# A minibinder on the double-stranded RNA-binding domain of Legionella ribonuclease 3

The surface this binder covers is the open face of a β-sheet, together with the flank of an adjoining helix, on the double-stranded RNA-binding (DRBM) domain of ribonuclease 3 from Legionella pneumophila. The 81-residue minibinder meets it with its first two helices and the loop between them.

Target sequence: DAKTQLQEFLQASKFALPEYVLTKIEGDEHAQIFHVTCTIEGVSQVAYGTGPNRRKAEQLAAKAMLEQLQG

Starting binder sequence: SNLSKKEKKLAKLIRKLYKVFKKNFIEYLKKNKIKEPKEFVLANVRAVTYEQTKEEAKKLGISKKRHKEIAKEVFEELESQ

Modelled complex:
């Protein structure tokens, strides 16, 4: 999954592990959207993810971060 | 373009979520004094909007290919404003 891939990439590059911050939850209990940011100490890029729960939002943020770092 | 009733419904959702996600991400960057190139911000917002609308597209019977086409058209319209 994207979180594991990002962690492995960062460890191979000797960067800190990623930090995920839940910034907002919106919607009612049947249609929630979680908003998460992904940051890495020493890396200027910030990535954003969303999903129906925190875990899926973090996965999408990690995927976006990988694309920014590897693109 | 020639959008069906179901495709217009999906396009409306894509537009709504794009605006919400862009606003939220930009507010976060501003509050934390983070400068991020606009192209990275928009690419990120497009990706999350596309992902977040996959379930509705599937529910409406809209193919993956068609969903991508509709999303691209909506993103281009919004970004040209």
């Amino acid at each position: 999954d994207a979180k594991t891939q990002l962690q492995e990439f960062l460890q191979a590059s000797k960067f800190a592990l990623p930090e995920y911050v839940l910034t907002k939850i919106e919607g009612d209990e049947h249609a929630q959207i979680f908003h998460v940011t992904c940051t890495i100490e020493g890396v200027s890029q910030v990535a954003y993810g969303t999903g129906p729960n925190r875990r899926k939002a973090e996965q999408l943020a990690a995927k976006a971060m990988l694309e920014q770092l590897q693109g | 373009s020639n959008l069906s009733k179901k495709e217009k419904k999906l396009a409306k959702l894509i537009r709504k979520l794009y605006k919400v996600f862009k606003k939220n991400f930009i507010e976060y960057l501003k509050k934390n004094k983070i400068k991020e190139p606009k192209e990275f911000v928009l690419a990120n917002v497009r990706a999350v909007t596309y992902e977040q609308t996959k379930e509705e597209a599937k529910k409406l019977g809209i193919s993956k290919k068609r969903h991508k086409e509709i999303a691209k058209e909506v993103f281009e319209e919004l970004e040209s404003q």

All the structures and binding effects here come from computation, and none from measurement. Each candidate carries one swap and is compared with the working design, meaning the best one so far.

## The face of the sheet

Phe25Val is predicted to impair binding severely. In the starting design, Phe25 reaches from the binder's first helix to target Val46 and Tyr48. With valine, the binder cannot be placed reliably on the target. The short side chain presumably fails to span a hydrophobic patch that the ring covers, so Phe25 stays.

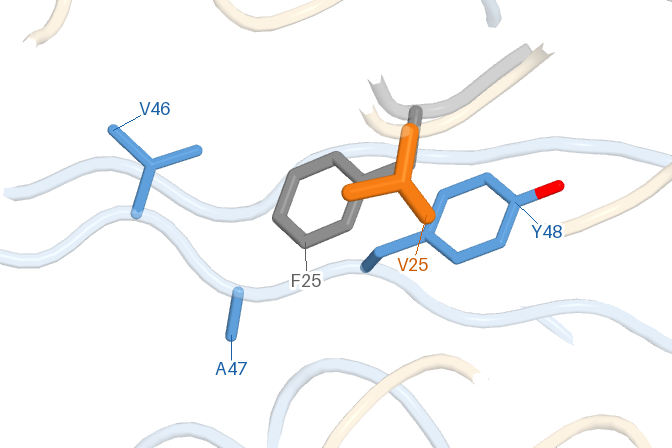
Phe25Val laid onto the earlier pose near target Val46, Ala47 and Tyr48, with the old side chain gray, the new one orange and target residues blue. The close-ups each come from a single predicted structure, whose polar contacts are dashed; some don't hold up in repeat predictions, and the text doesn't count them.

For the Val48Gly variant, predicted affinity declines sharply. Binder Val48, on the second helix, rests against target Tyr48 and Gly49, and without it no dependable complex emerges. Glycine removes the packing surface and also tends to loosen helices, and either could be responsible. The valine is kept.

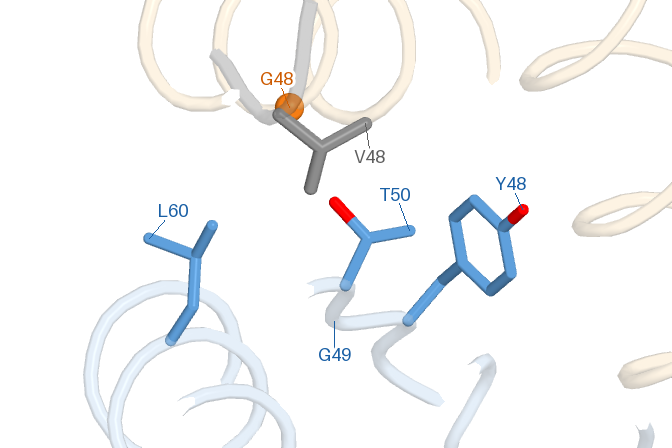
Val48Gly laid onto the earlier pose, with target Tyr48, Gly49, Thr50 and Leu60.

Tyr28Ala is a large computed regression from the working design. On the first helix, Tyr28 lies across target Thr23 and Thr37 and hydrogen-bonds to the latter. The alanine candidate has no well-defined binding mode, probably because a methyl group replaces neither the ring nor its hydroxyl, and it is set aside.

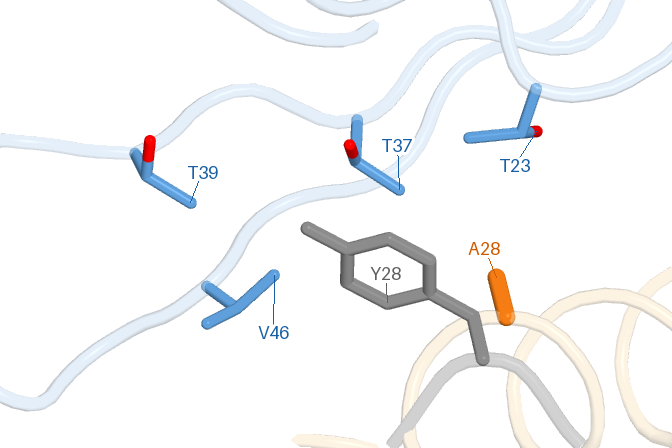
Tyr28Ala, with target Thr23, Thr37, Thr39 and Val46.

Given Val48Leu, modelled binding drops steeply. Valine fits against target Tyr48 and Gly49, whereas leucine leaves the binder's placement uncertain. Since glycine also fares badly, I read this as a tight space between helix and sheet that needs filling but has little room to spare. Val48 remains.

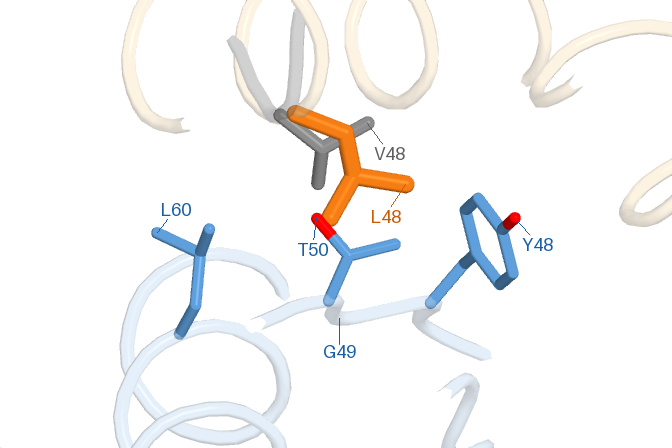
Val48Leu laid onto the earlier pose, with target Tyr48, Gly49, Thr50 and Leu60.

Against the working design, Phe21Arg is predicted to make a much poorer binder. Phe21, on the first helix, sits among target Ile33, His35, Tyr48 and Thr50. Arginine gives no trustworthy arrangement to inspect, but a flexible, charged side chain is probably costly to bury where a flat, nonpolar ring fits. The starting sequence is still the working design.

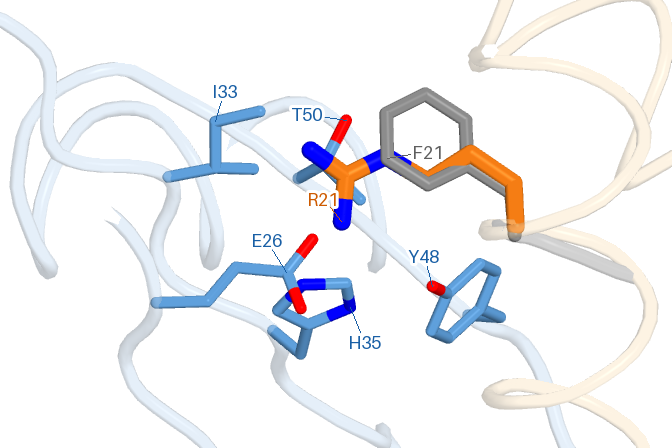
Phe21Arg laid onto the earlier pose, with target Ile33, His35, Tyr48 and Thr50.

## Around the rim

Val20Leu is predicted to improve binding. Val20, on the first helix, only grazes target Glu26, while the longer leucine settles against it. The extra reach plausibly buries more surface, although binder Gln52 loses its hydrogen bond to target Thr50 in the same model. Leu20 enters the working design.

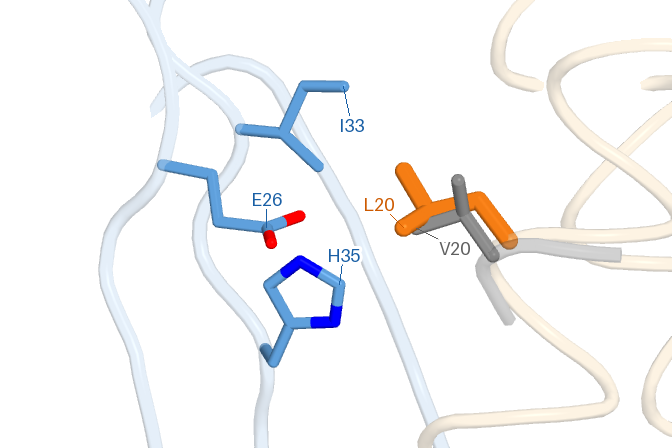
Val20Leu, with target Glu26, Ile33 and His35.

For the Phe40Gln variant, computed affinity holds about steady. Phe40, on the second helix, hardly reaches target Gln68. Glutamine lies against that residue and hydrogen-bonds to it, and binder Asn44 gains a bond to it too. Such bonds may do little more than replace those made with water. Phe40 is retained.

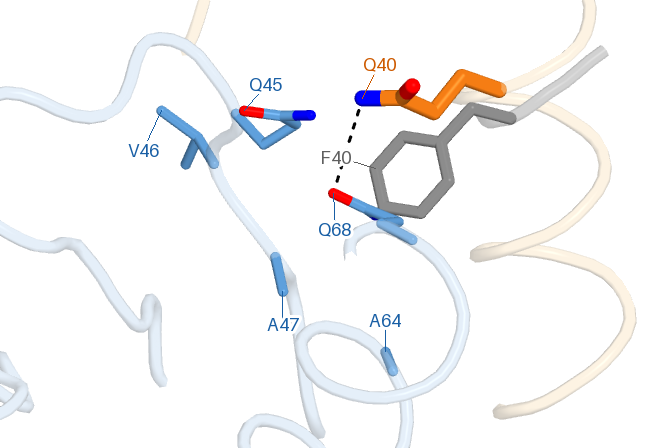
Phe40Gln, with target Gln45, Val46, Ala64 and Gln68.

Leu29Val comes out as a major predicted step back from the working design. Leu29, on the first helix, makes only glancing contact with target Val46, yet with valine the complex is no longer well defined. So light a contact does not explain the loss. Leucine may support the binder's own fold, and it stays.

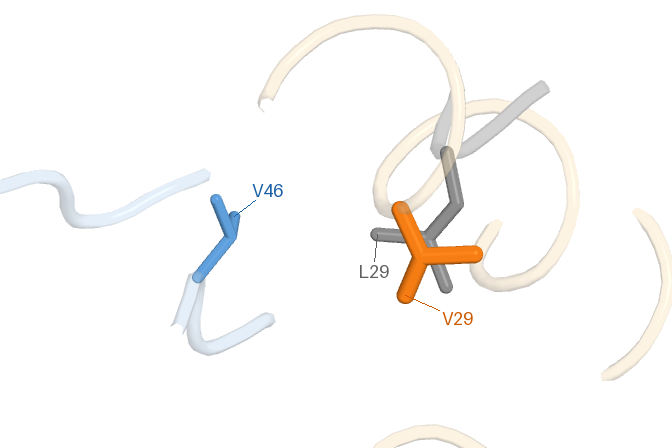
Leu29Val laid onto the earlier pose, beside target Val46.

With Gln52Ile, predicted binding rises. Gln52, on the second helix, by now just brushes target Ile33, Thr50 and Gly51. Isoleucine nestles against target Thr50 and Leu60, where sheet meets helix, and their methyl groups likely suit its nonpolar shape. The gain comes despite lost packing of binder Leu20 with target Glu26 and binder Phe21 with target Ile33, and a lost hydrogen bond from binder Asn24 to target Lys24. Ile52 is carried forward.

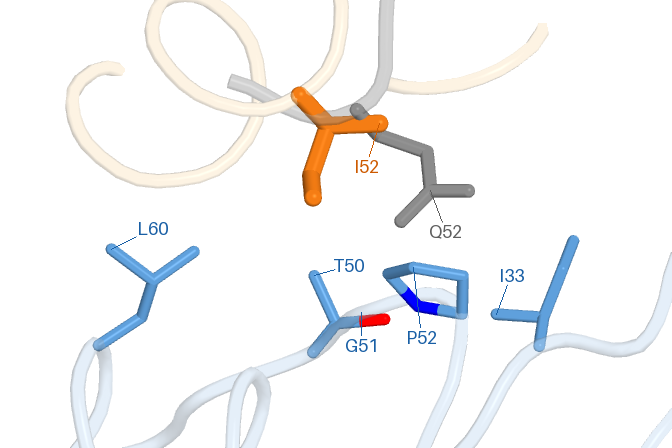
Gln52Ile, with target Ile33, Thr50, Gly51 and Leu60.

Leu20Arg is predicted to leave a poorer binder than the working design. Leu20 now only skims target Glu26 and Ile33, whereas arginine lies along Glu26 and forms a salt bridge with it. An ion pair at the rim may not repay the cost of desolvating and ordering a long side chain. Leucine is kept.

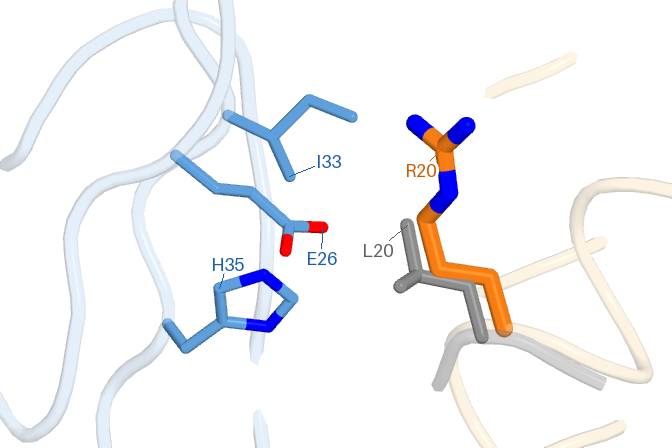
Leu20Arg, with target Glu26, Ile33 and His35.

## Along the binder's helices

Asn24Ile is expected to make little difference to binding. Asn24, on the first helix, leans on target His35, and isoleucine keeps that contact while also reaching target Tyr48. The added nonpolar contact brings no evident benefit, which suggests that this position bears little load. Asn24 stays.

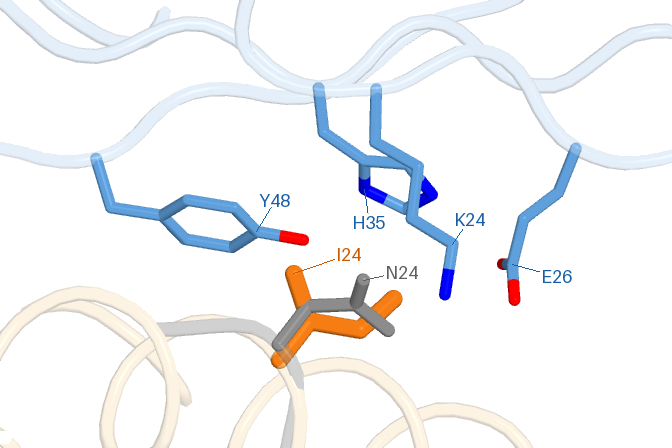
Asn24Ile, with target Lys24, Glu26, His35 and Tyr48.

For the Ala47Leu variant, modelled affinity improves. Ala47, on the second helix, has no consistent contact with the target, but leucine extends to Lys63, Ala64 and Glu67 on the target's helix. The alanine there and the aliphatic stems of its charged neighbours probably offer a shallow nonpolar seat. Leu47 joins the working design.

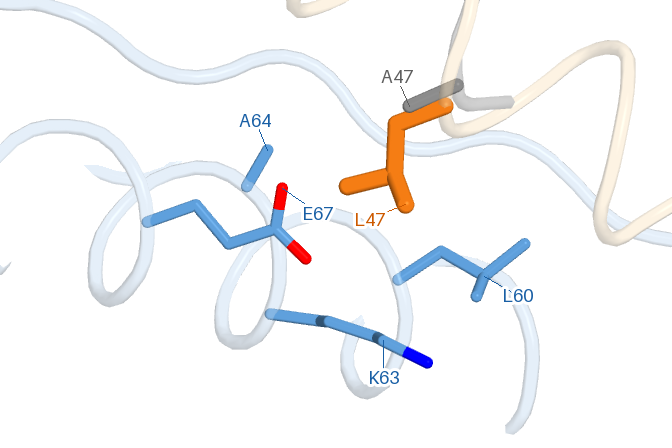
Ala47Leu, with target Leu60, Lys63, Ala64 and Glu67.

Ile52Leu registers as a large predicted regression. Isoleucine sits firmly against target Thr50 and Leu60, while leucine loses Leu60 and makes only faint contact with target Thr50, Gly51 and Pro52. The two side chains are isomers, so the difference probably lies in where they branch, and hydrophobicity alone seems insufficient. Ile52 remains.

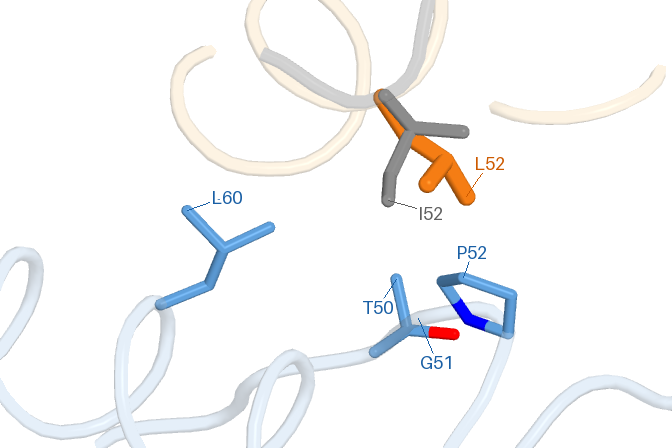
Ile52Leu, with target Thr50, Gly51, Pro52 and Leu60.

Given Asn24Ser, expected binding stays roughly level. Serine trades the asparagine's contact with target His35 for one with target Tyr48. With asparagine, isoleucine and serine all faring alike, the position appears tolerant of modest changes in size and polarity. The working design is unchanged.

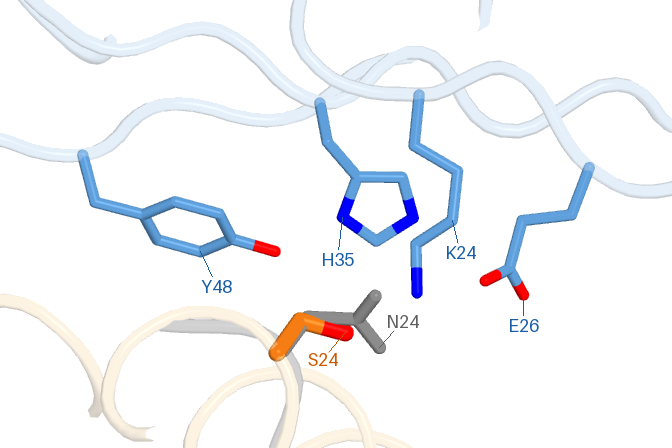
Asn24Ser, with target Lys24, Glu26, His35 and Tyr48.

Against the working design, Leu20Pro is predicted to give a weaker binder. Leucine's light contacts with target Glu26 and Ile33 disappear, and the interface shifts. Binder Phe21 regains target Ile33, and binder Tyr28 its hydrogen bond to target Thr37. Meanwhile binder Val48 exchanges target Thr50 for Gly49, and binder Ile52 loses target Leu60. Proline, lacking a backbone NH, may distort the first helix, and it is not adopted.

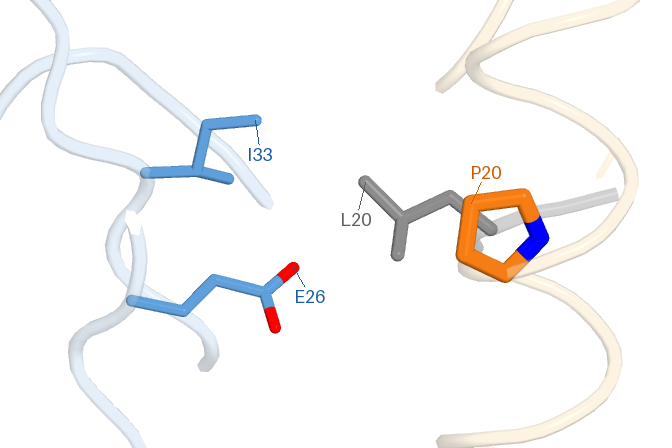
Leu20Pro, with target Glu26 and Ile33.

Leu47Val is expected to impair binding. Where leucine spans target Lys63, Ala64 and Glu67, valine holds only Lys63. Like the original alanine, it seems too short to cover this stretch of the target's helix, so Leu47 stays.

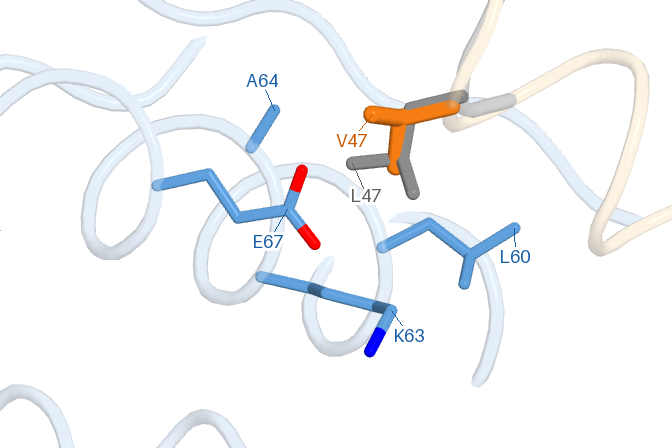
Leu47Val, with target Leu60, Lys63, Ala64 and Glu67.

## The connecting loop

For the Glu36Trp variant, predicted affinity declines steeply. Glu36, in the binder's loop, lies against target Val46 and hydrogen-bonds to its backbone. Tryptophan rests on target Ser44 and Gln45 instead, and binder Phe40 loses its contact with Gln45. The indole cannot accept a hydrogen bond as the carboxylate does, so the loop probably loses an anchor. Glu36 is kept.

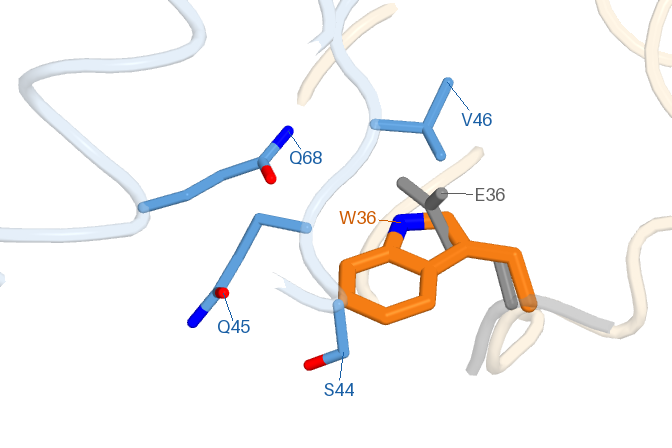
Glu36Trp, with target Ser44, Gln45, Val46 and Gln68.

## The interface as a whole

The best design of the series is Val20Leu + Ala47Leu + Gln52Ile. It is predicted to bind far better than the start, and its interface is modelled with confidence.

Final binder sequence: SNLSKKEKKLAKLIRKLYKLFKKNFIEYLKKNKIKEPKEFVLANVRLVTYEITKEEAKKLGISKKRHKEIAKEVFEELESQ

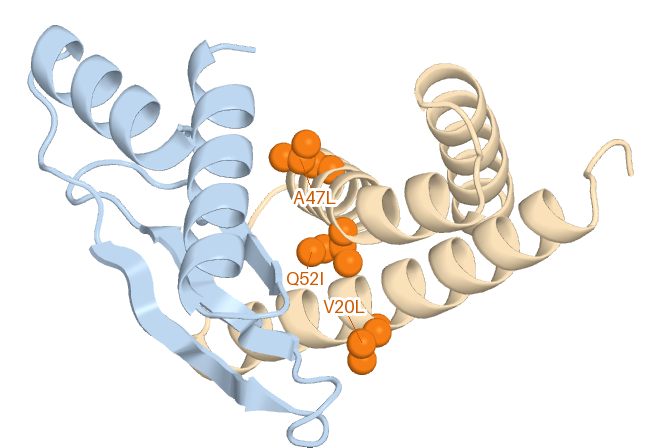
The whole final complex, with the target pale blue, the binder pale orange and the changed side chains Leu20, Leu47 and Ile52 as orange spheres.

The predictions favor a row of aromatic side chains laid from the binder's first helix onto the sheet: Phe21 on target Tyr48 and Thr50, Phe25 on target Val46 and Tyr48, and Tyr28 on target Thr23 and Thr37. Hydrogen bonds run from binder Glu36 to the backbone of target Val46 and from binder Asn44 to that of target Tyr48, though Asn44 is never varied.

On the second helix, they favor aliphatic side chains of particular shapes: a compact valine at 48 against the sheet, a leucine at 47 long enough to reach the target's helix, and an isoleucine at 52 bridging target Thr50 and Leu60. Leucine is also preferred at binder positions 20 and 29, despite little direct contact, while 24 and 40 tolerate the alternatives tried.

They argue against shrinking the aromatic row or putting a charge at 21, making 48 larger or smaller, placing proline at 20, or trading the loop's glutamate for a bulky ring. An added salt bridge or hydrogen bond at the rim brings no predicted gain here, and valine, leucine and isoleucine should not be treated as interchangeable on this surface.